Side-chain replacements in a nanobody against a Deinococcus DUF1905 protein

Target, a DUF1905 domain-containing protein from Deinococcus: MKVRFTDGRVRVRIDDLELAALHAGTALRVQVPWEGGGWSLTLDPVLGHTVGEHGRLRVGVRDVLDTLSDPDREGVVLPGPPSVNVEKDYGPQHT

Starting nanobody: QVQLVESGGGLVQAGGSLRLSCAASGRTFGIAAMGWYRQAPGKQRELVAAINVFGIIKYGDFVKGRFTISRGNAKNTVYLQMNSLSVEDTAVYYCAASNEIDTSGGSFGVEDMDYWGQGTQVTVSS

Backbone model:
């Protein structure tokens, strides 16, 4: 899973195995152990909204899993704040 | 915006050592990887060493074993300890940084870096 933070935006890129894990009900987590407590992001397949506090961002993707599985879609934008783009790492249709 | 400032380059005799330093400033929140890349005249820029926020390190095949990358106490500083230098190590050494966190332990290529320093010259004399 690849994560990028920019001004008011979060971009997350996931591969086929990670998308399959979300469909199976498995959350995807990244934890960065920084001095002063660190940061974490979770893609949560059973949550329908985004929750964040104290450097922890839990992104609910329940209602967008079907869109992410569409081979004609490169990703989804979940409205913010922060705005979260969840994108496929390999593109929607490559041989 | 992130600004990267290299220091520690210069002239050294073959078999000698140098320590390069790079400090990041500006909007450094979200820096997920930092590293060193070099470019010799007539060659493409290549990975020397990089480290990410998980502590995963990658070295270029040509420099593995002689160089050591480390992160400073502040996460916005990296060092390159260069030992057993040879004339083939003569190049401009660039500090680079990425805002992309990669949990697979990859993304250390030149194409993965978002910010570049001005470079510092390392010249190894025989």
């Amino acid at each position: 899973m690849k994560v990028r933070f920019t001004d008011g935006r979060v971009r997350v890129r996931i591969d086929d195995l990670e998308l399959a894990a979300l469909h199976a009900g498995t959350a995807l987590r990244v934890q960065v152990p920084w001095e002063g407590g660190g940061w974490s992001l979770t893609l949560d397949p059973v949550l329908g909204h985004t929750v964040g506090e104290h450097g922890r961002l839990r992104v609910g993707v329940r209602d967008v899993l079907d869109t992410l599985s569409d081979p004609d879609r490169e990703g989804v934008v979940l409205p913010g704040p922060p705005s979260v783009n969840v994108e496929k790492d390999y593109g929607p249709q490559h041989t | 915006q992130v600004q990267l400032v290299e220091s520690g380059g210069g002239l050294v005799q073959a078999g000698g050592s140098l320590r390069l330093s790079c400090a990041a400033s500006g909007r450094t929140f979200g820096i997920a990887a930092m590293g060193w890349y070099r470019q010799a005249p007539g060659k493409q820029r290549e990975l020397v060493a990089a480290i990410n926020v998980f502590g995963i390190i990658k070295y270029g095949d040509f420099v593995k074993g002689r160089f050591t990358i480390s992160r400073g106490n502040a996460k916005n500083t990296v060092y390159l300890q260069m030992n057993s230098l040879s004339v083939e190590d003569t190049a401009v050494y660039y500090c680079a940084a990425s805002n992309e966190i990669d949990t697979s332990g990859g993304s250390f290529g030149v194409e993965d870096m978002d910010y570049w320093g001005q470079g510092t010259q390392v010249t190894v004399s025989s």

The site takes in target strand residues Lys2 to Phe5, Arg11, Arg13, Val30 to Val32 and Trp39, plus loop residues Met1, Asp7 and Trp34. It combines a group of basic side chains with a hydrophobic patch. The nanobody's CDR3 runs along the target's first few residues, CDR2 lies against Val30 and Val32, and CDR1 reaches Asp7 and the tryptophans.

All structures and binding effects here come from computation, and none has been measured. Numbering is sequential along each chain and follows no antibody scheme. Each variant is compared with the baseline, the best design so far.

Thr103Val, in CDR3, loses to the starting baseline on predicted affinity. The binder's threonine hydrogen-bonds to the backbone of target Met1, through both its own backbone and its side chain, and rests against Val30. Valine has a similar shape but no hydroxyl, which suggests that the polar contact matters. The variant cannot be placed reliably, so its contacts are unknown.

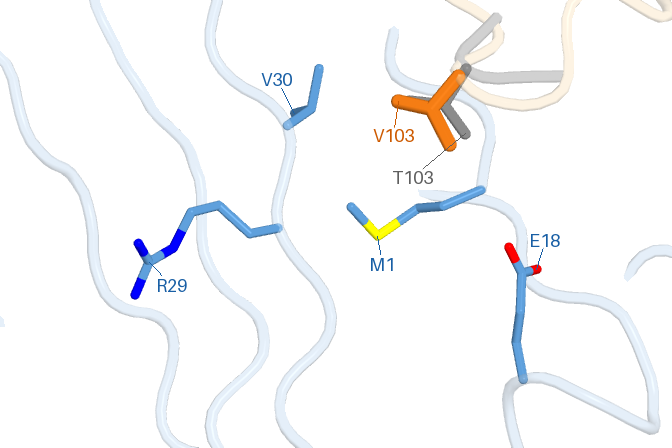
Thr103Val near target Met1 and Val30, with the old side chain in gray, the new one in orange and target residues in blue. The close-ups each come from a single predicted structure, whose polar contacts are dashed; the text follows the consensus of the predictions, so the two can differ.

The Asn99Leu variant, also in CDR3, is expected to gain affinity. Asparagine only grazes target Val3, Arg4 and Phe5, whereas leucine packs against Arg4. Arginine has a hydrocarbon stretch below its charged tip, and a nonpolar neighbor probably benefits from covering it. Leu99 joins the baseline.

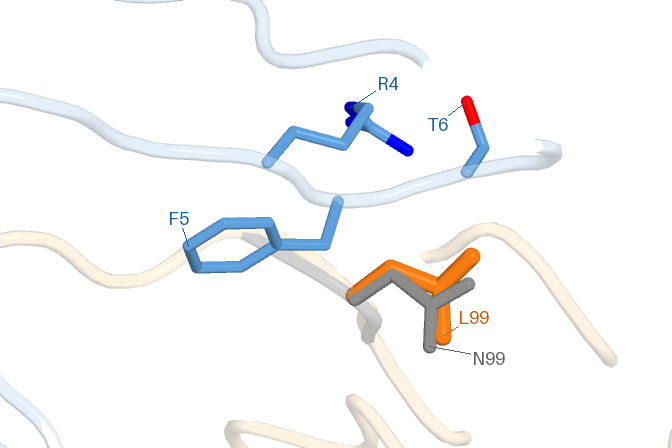
Asn99Leu beside target Arg4, Phe5 and Thr6.

Introducing Ile101Leu into CDR3 leaves predicted affinity about the same. Isoleucine contacts target Val3, Phe5, Val32 and Trp39, and of that packing leucine retains only Trp39. Both form a backbone hydrogen bond with Val3, which may be why the swap is tolerated. The baseline keeps Ile101.

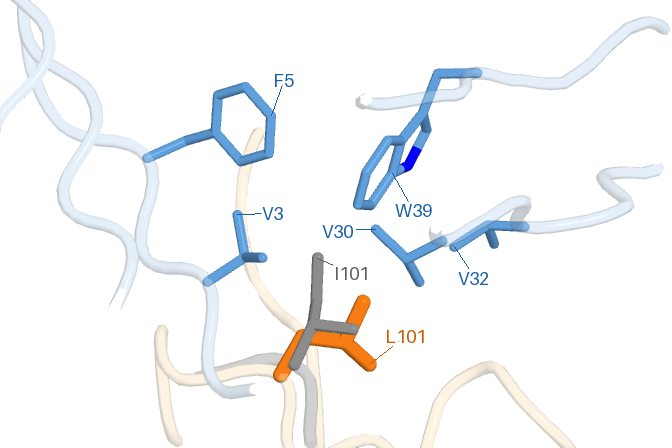
Ile101Leu among target Val3, Phe5, Val32 and Trp39.

Ile101Tyr roughly ties with the baseline on modelled affinity and is not kept. Tyrosine preserves the backbone bond to target Val3 and all of isoleucine's packing partners. Elsewhere, binder Arg27 loses its salt bridge to Asp7, Leu99 its packing against Arg4, and Thr103 its backbone-to-backbone bond with Met1. The ring seems to fit at some cost to other contacts.

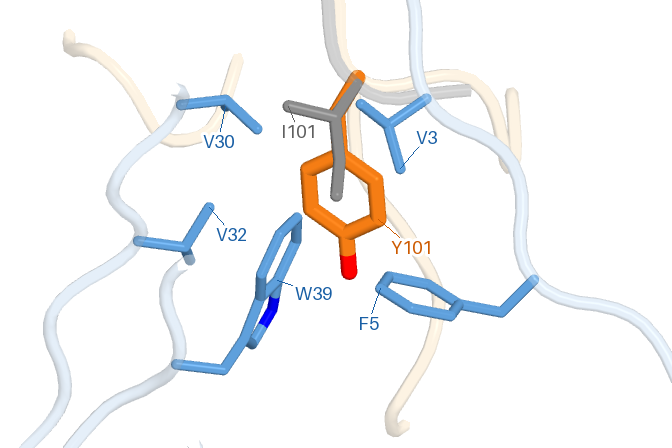
Ile101Tyr with target Val3, Phe5, Val32 and Trp39.

The Leu99Glu variant is predicted to lose affinity. An acid next to target Arg4 looks attractive, but the glutamate only brushes Val3 and Arg4 and forms no salt bridge. Binder Glu100 picks up packing against Arg4, apparently too little to make up for the leucine, which stays.

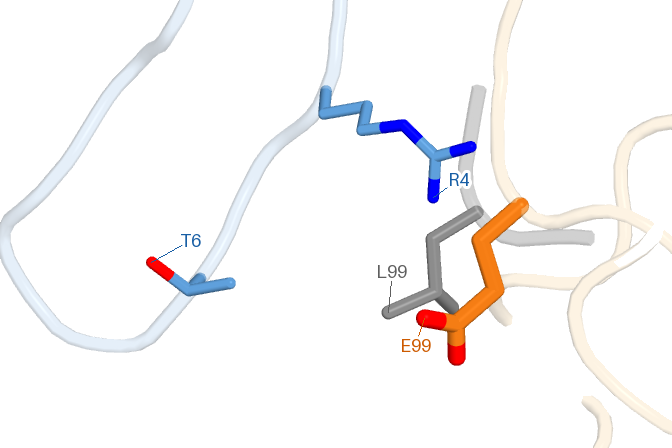
Leu99Glu next to target Arg4 and Thr6.

Putting Asp102Glu into CDR3 sharply lowers computed affinity. The aspartate lies against target Lys2, and with glutamate there is no trustworthy model of the complex. Since the charge is the same, the extra methylene is the likely problem, either at Lys2 or for the shape of the loop.

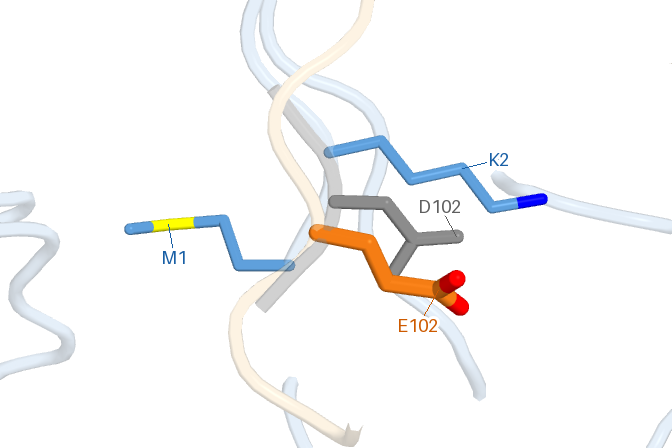
Asp102Glu beside target Met1 and Lys2.

Glu100Gln with Thr103Met loses heavily to the baseline on predicted affinity. In the baseline, CDR3's Glu100 touches target Lys2 and forms salt bridges with Arg4, Arg11 and Arg13. Glutamine removes that charge, while methionine removes the hydroxyl that bonds to target Met1. Either could hurt, but the replacements come together and the variant has no dependable pose, so their shares are unknown.

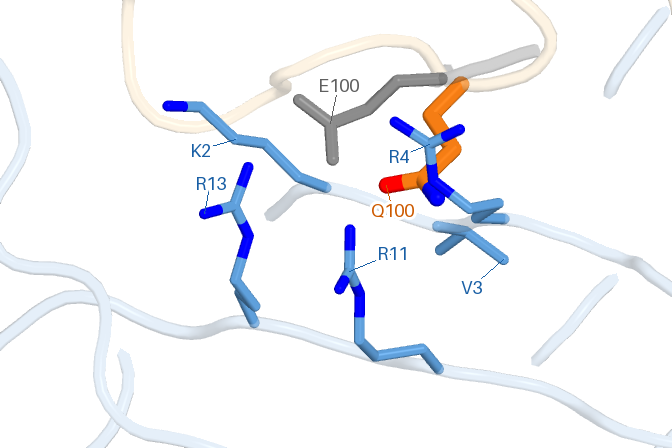
Glu100Gln, with the variant laid onto the earlier design's pose, near target Lys2, Arg4, Arg11 and Arg13.

The Ile101Trp variant is expected to lose a great deal of affinity. No convincing binding arrangement emerges to replace isoleucine's fit against target Val3, Phe5, Val32 and Trp39. Leucine and even tyrosine are tolerated here, so the bulkier double ring probably exceeds the available room.

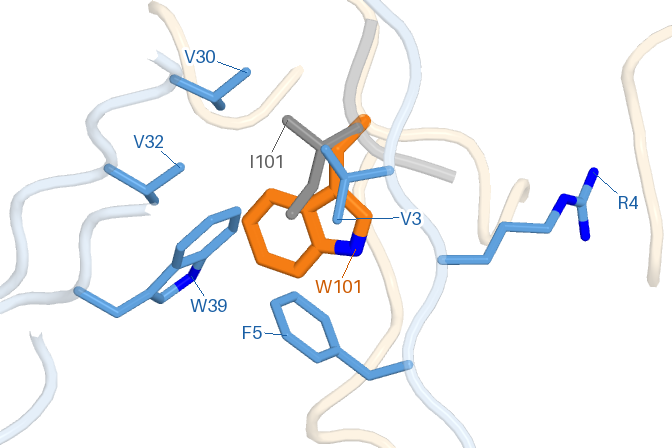
Ile101Trp among target Val3, Phe5, Val32 and Trp39.

Introducing Arg27Trp in CDR1 and Ser107Thr in CDR3 leaves predicted affinity essentially unchanged. Position 27 trades its salt bridge with target Asp7 for a glancing touch on Phe5, and position 107 loses its faint contact with Lys2. Binder Phe29 gains packing against Phe5, which may compensate. Neither replacement is carried forward.

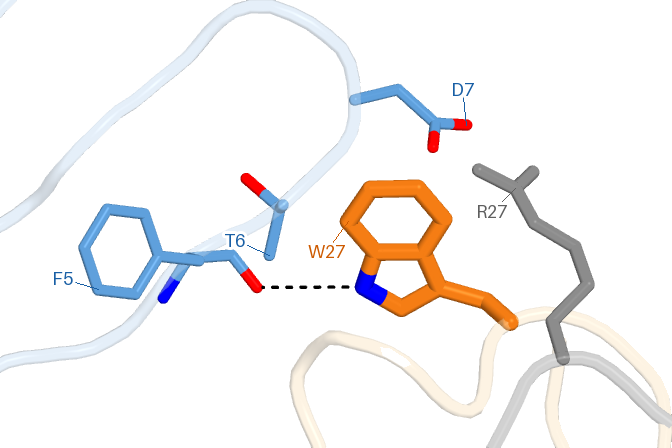
Arg27Trp near target Phe5, Thr6 and Asp7.

Against the baseline, Arg27Lys with Asp114Val loses on computed affinity. Lysine maintains the salt bridge to target Asp7. Valine, in CDR3, gives up aspartate's bridge to Arg4 and finds no stable contact. Binder Glu100 also loses its Arg4 bridge, although Thr103 gains packing against Met1. Reduced charge pairing at Arg4 is the likelier cause, but neither replacement is tested alone.

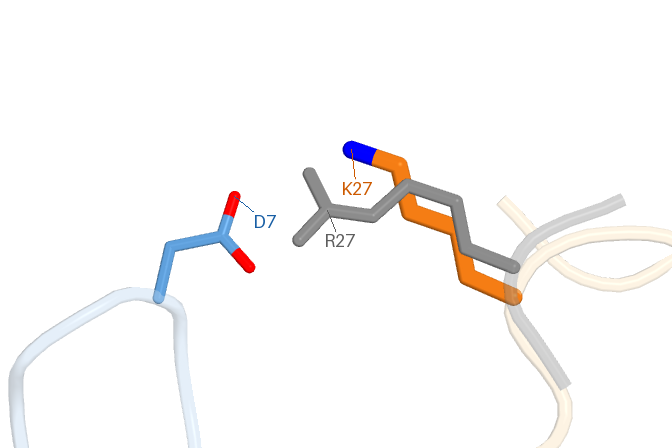
Arg27Lys beside target Asp7.

The Glu100Trp variant is predicted to bind far more weakly. A large neutral ring replaces the acid that pairs with target Arg4, Arg11 and Arg13, and the complex can no longer be modelled with confidence. Both variants that remove this charge fare very poorly, consistent with the basic cluster needing an acidic partner, though bulk may contribute here.

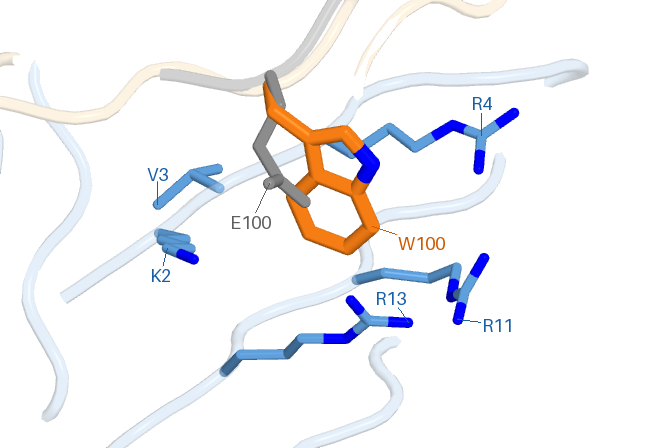
Glu100Trp with target Lys2, Arg4, Arg11 and Arg13.

Introducing Thr103Asp decreases modelled affinity. Aspartate only skims target Met1 and Val30, without threonine's hydrogen bonds or packing, and a new contact between binder Val53 and target Trp34 does not rescue it. Taken with the valine result, this suggests the position needs both a hydrogen-bond donor and a little nonpolar surface.

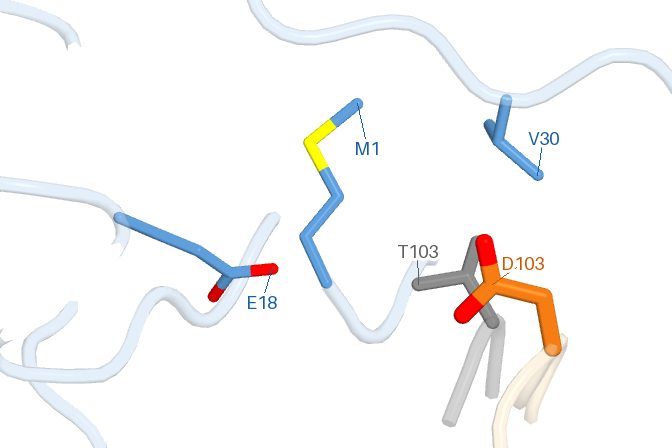
Thr103Asp near target Met1, Glu18 and Val30.

Leu99Trp falls behind the baseline on predicted affinity. Despite its size, tryptophan makes only marginal contact with target Val3 and Arg4, where leucine sits against Arg4. Hydrophobicity alone does not appear to be enough, and the smaller aliphatic shape probably fits better.

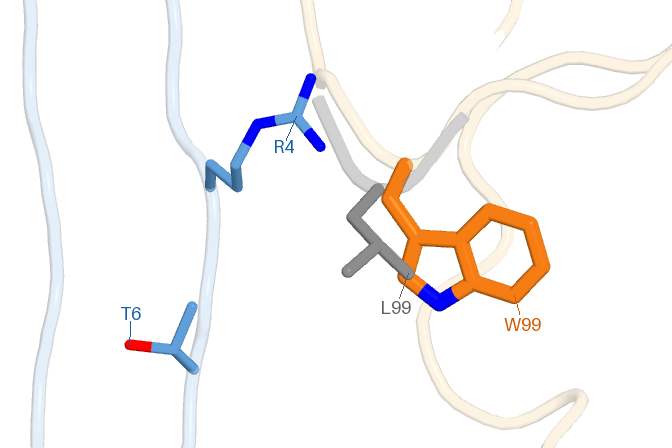
Leu99Trp beside target Arg4 and Thr6.

The variant combining Val53Ile and Leu99Ser is expected to suffer a large loss of affinity. In the baseline, CDR2's Val53 contacts target Val32 and Leu99 contacts Arg4, while the variant's placement is too uncertain to read. A small polar serine would plausibly forfeit the Arg4 packing, but crowding by the larger isoleucine cannot be excluded.

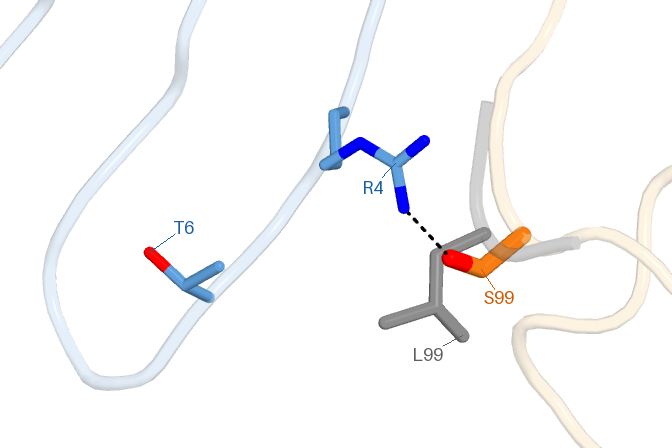
Leu99Ser next to target Arg4 and Thr6.

Introducing Phe54Leu into CDR2 increases predicted affinity. Phenylalanine lies against target Val30 and Pro33, whereas leucine contacts Val30 and Val32, and binder Thr103 adds packing against Met1. The branched side chain may nest between the valines better than a flat ring does. The baseline now carries Leu54 and Leu99.

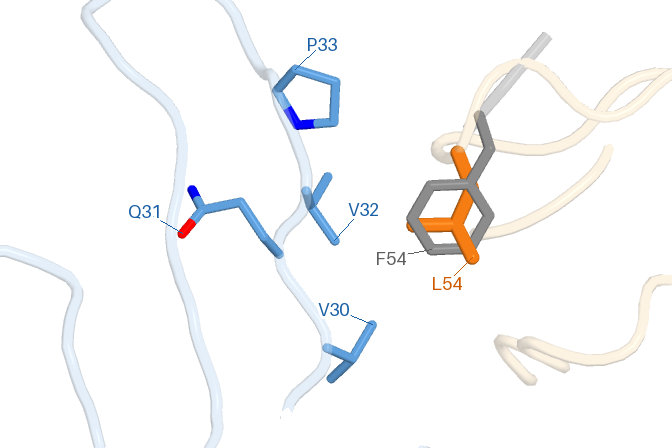
Phe54Leu with target Val30, Gln31, Val32 and Pro33.

Against this baseline, Leu99Glu with Asp102Val loses by a wide margin on computed affinity. The residues that rest on target Arg4 and Lys2 are both replaced, and no reliable pose results. Leu99Glu was already unfavorable alone in the previous baseline. The larger drop hints that losing Asp102 adds to the damage.

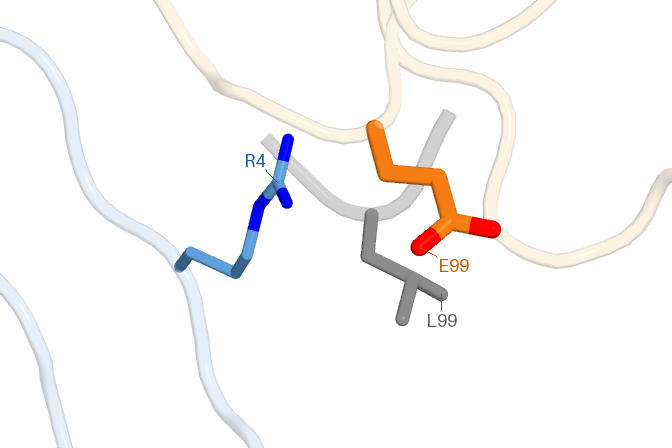
Leu99Glu beside target Arg4.

The Phe29Lys variant, in CDR1, is predicted to lose much of its affinity. The contacts do not explain this, since neither the baseline's phenylalanine nor the lysine touches the target consistently. Phe29 does meet target Trp34 and Trp39 in the starting design, so a charge may be unwelcome near that surface, or the ring may support its own loop.

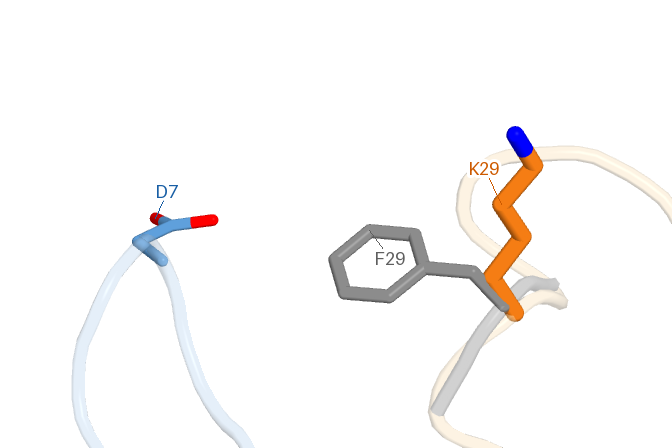
Phe29Lys near target Asp7.

Introducing Ile101Leu together with Asp114Glu raises predicted affinity, and both enter the baseline. Leu101 keeps the backbone bond to target Val3 and the contact with Trp39, but no longer packs against Val3. Glu114 retains the salt bridge to Arg4, while binder Glu100 loses its own. Ile101Leu alone was neutral in an earlier baseline, so glutamate's longer reach may help, but the gain can only be assigned to the pair, and no new contact accounts for it.

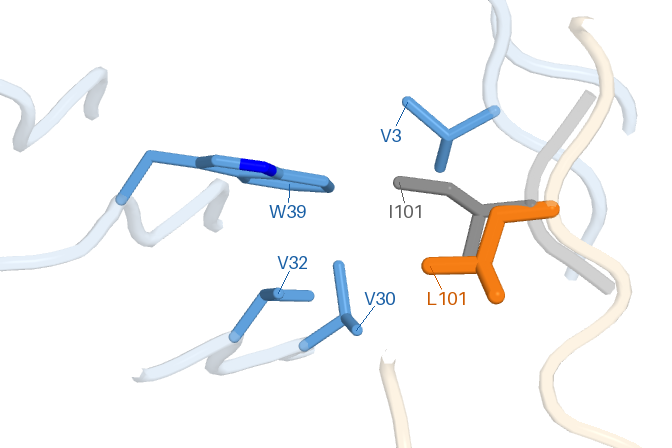
Ile101Leu among target Val3, Val30, Val32 and Trp39.

The best design overall carries Phe54Leu, Asn99Leu, Ile101Leu and Asp114Glu. Its predicted binding is far better than the starting nanobody's, and its modelled interface is moderately confident.

Its sequence is: QVQLVESGGGLVQAGGSLRLSCAASGRTFGIAAMGWYRQAPGKQRELVAAINVLGIIKYGDFVKGRFTISRGNAKNTVYLQMNSLSVEDTAVYYCAASLELDTSGGSFGVEDMEYWGQGTQVTVSS

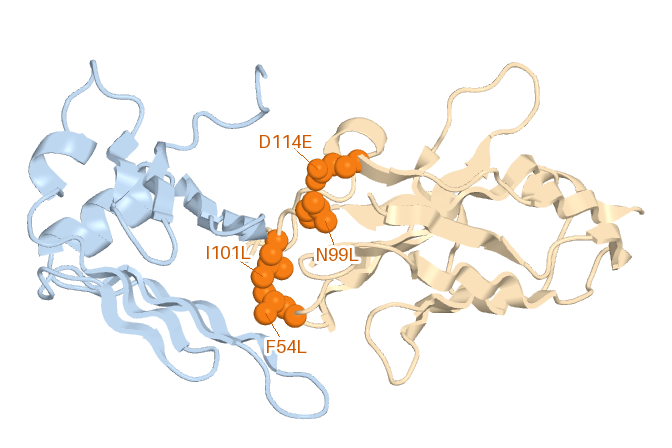
The whole final complex, with the target in pale blue, the binder in pale orange and the side chains that differ from the start as orange spheres.

For this target, the predictions favor a CDR3 that hydrogen-bonds to the backbone of Met1 and Val3 while presenting acids to the basic residues nearby. On the binder, that means Glu100 by target Lys2 and Arg11, a short Asp102 against Lys2, and an acid at 114 paired with Arg4, glutamate in the best design. Threonine is preferred at 103, where it both bonds to Met1 and touches Val30.

The nonpolar contacts favor medium-sized aliphatic side chains: binder Leu99 on target Arg4, Leu54 and Val53 on the Val30 and Val32 patch, and leucine or isoleucine at 101 against Trp39, where tyrosine is also tolerated. Binder Phe29 is worth keeping, while the Arg27 salt bridge looks more negotiable. The predictions argue against tryptophan at 99, 100 or 101, polar residues at 99, lysine at 29, and removing the acids at 100, 102 or 114. Even conservative replacements at 102 and 103 are expected to cost affinity.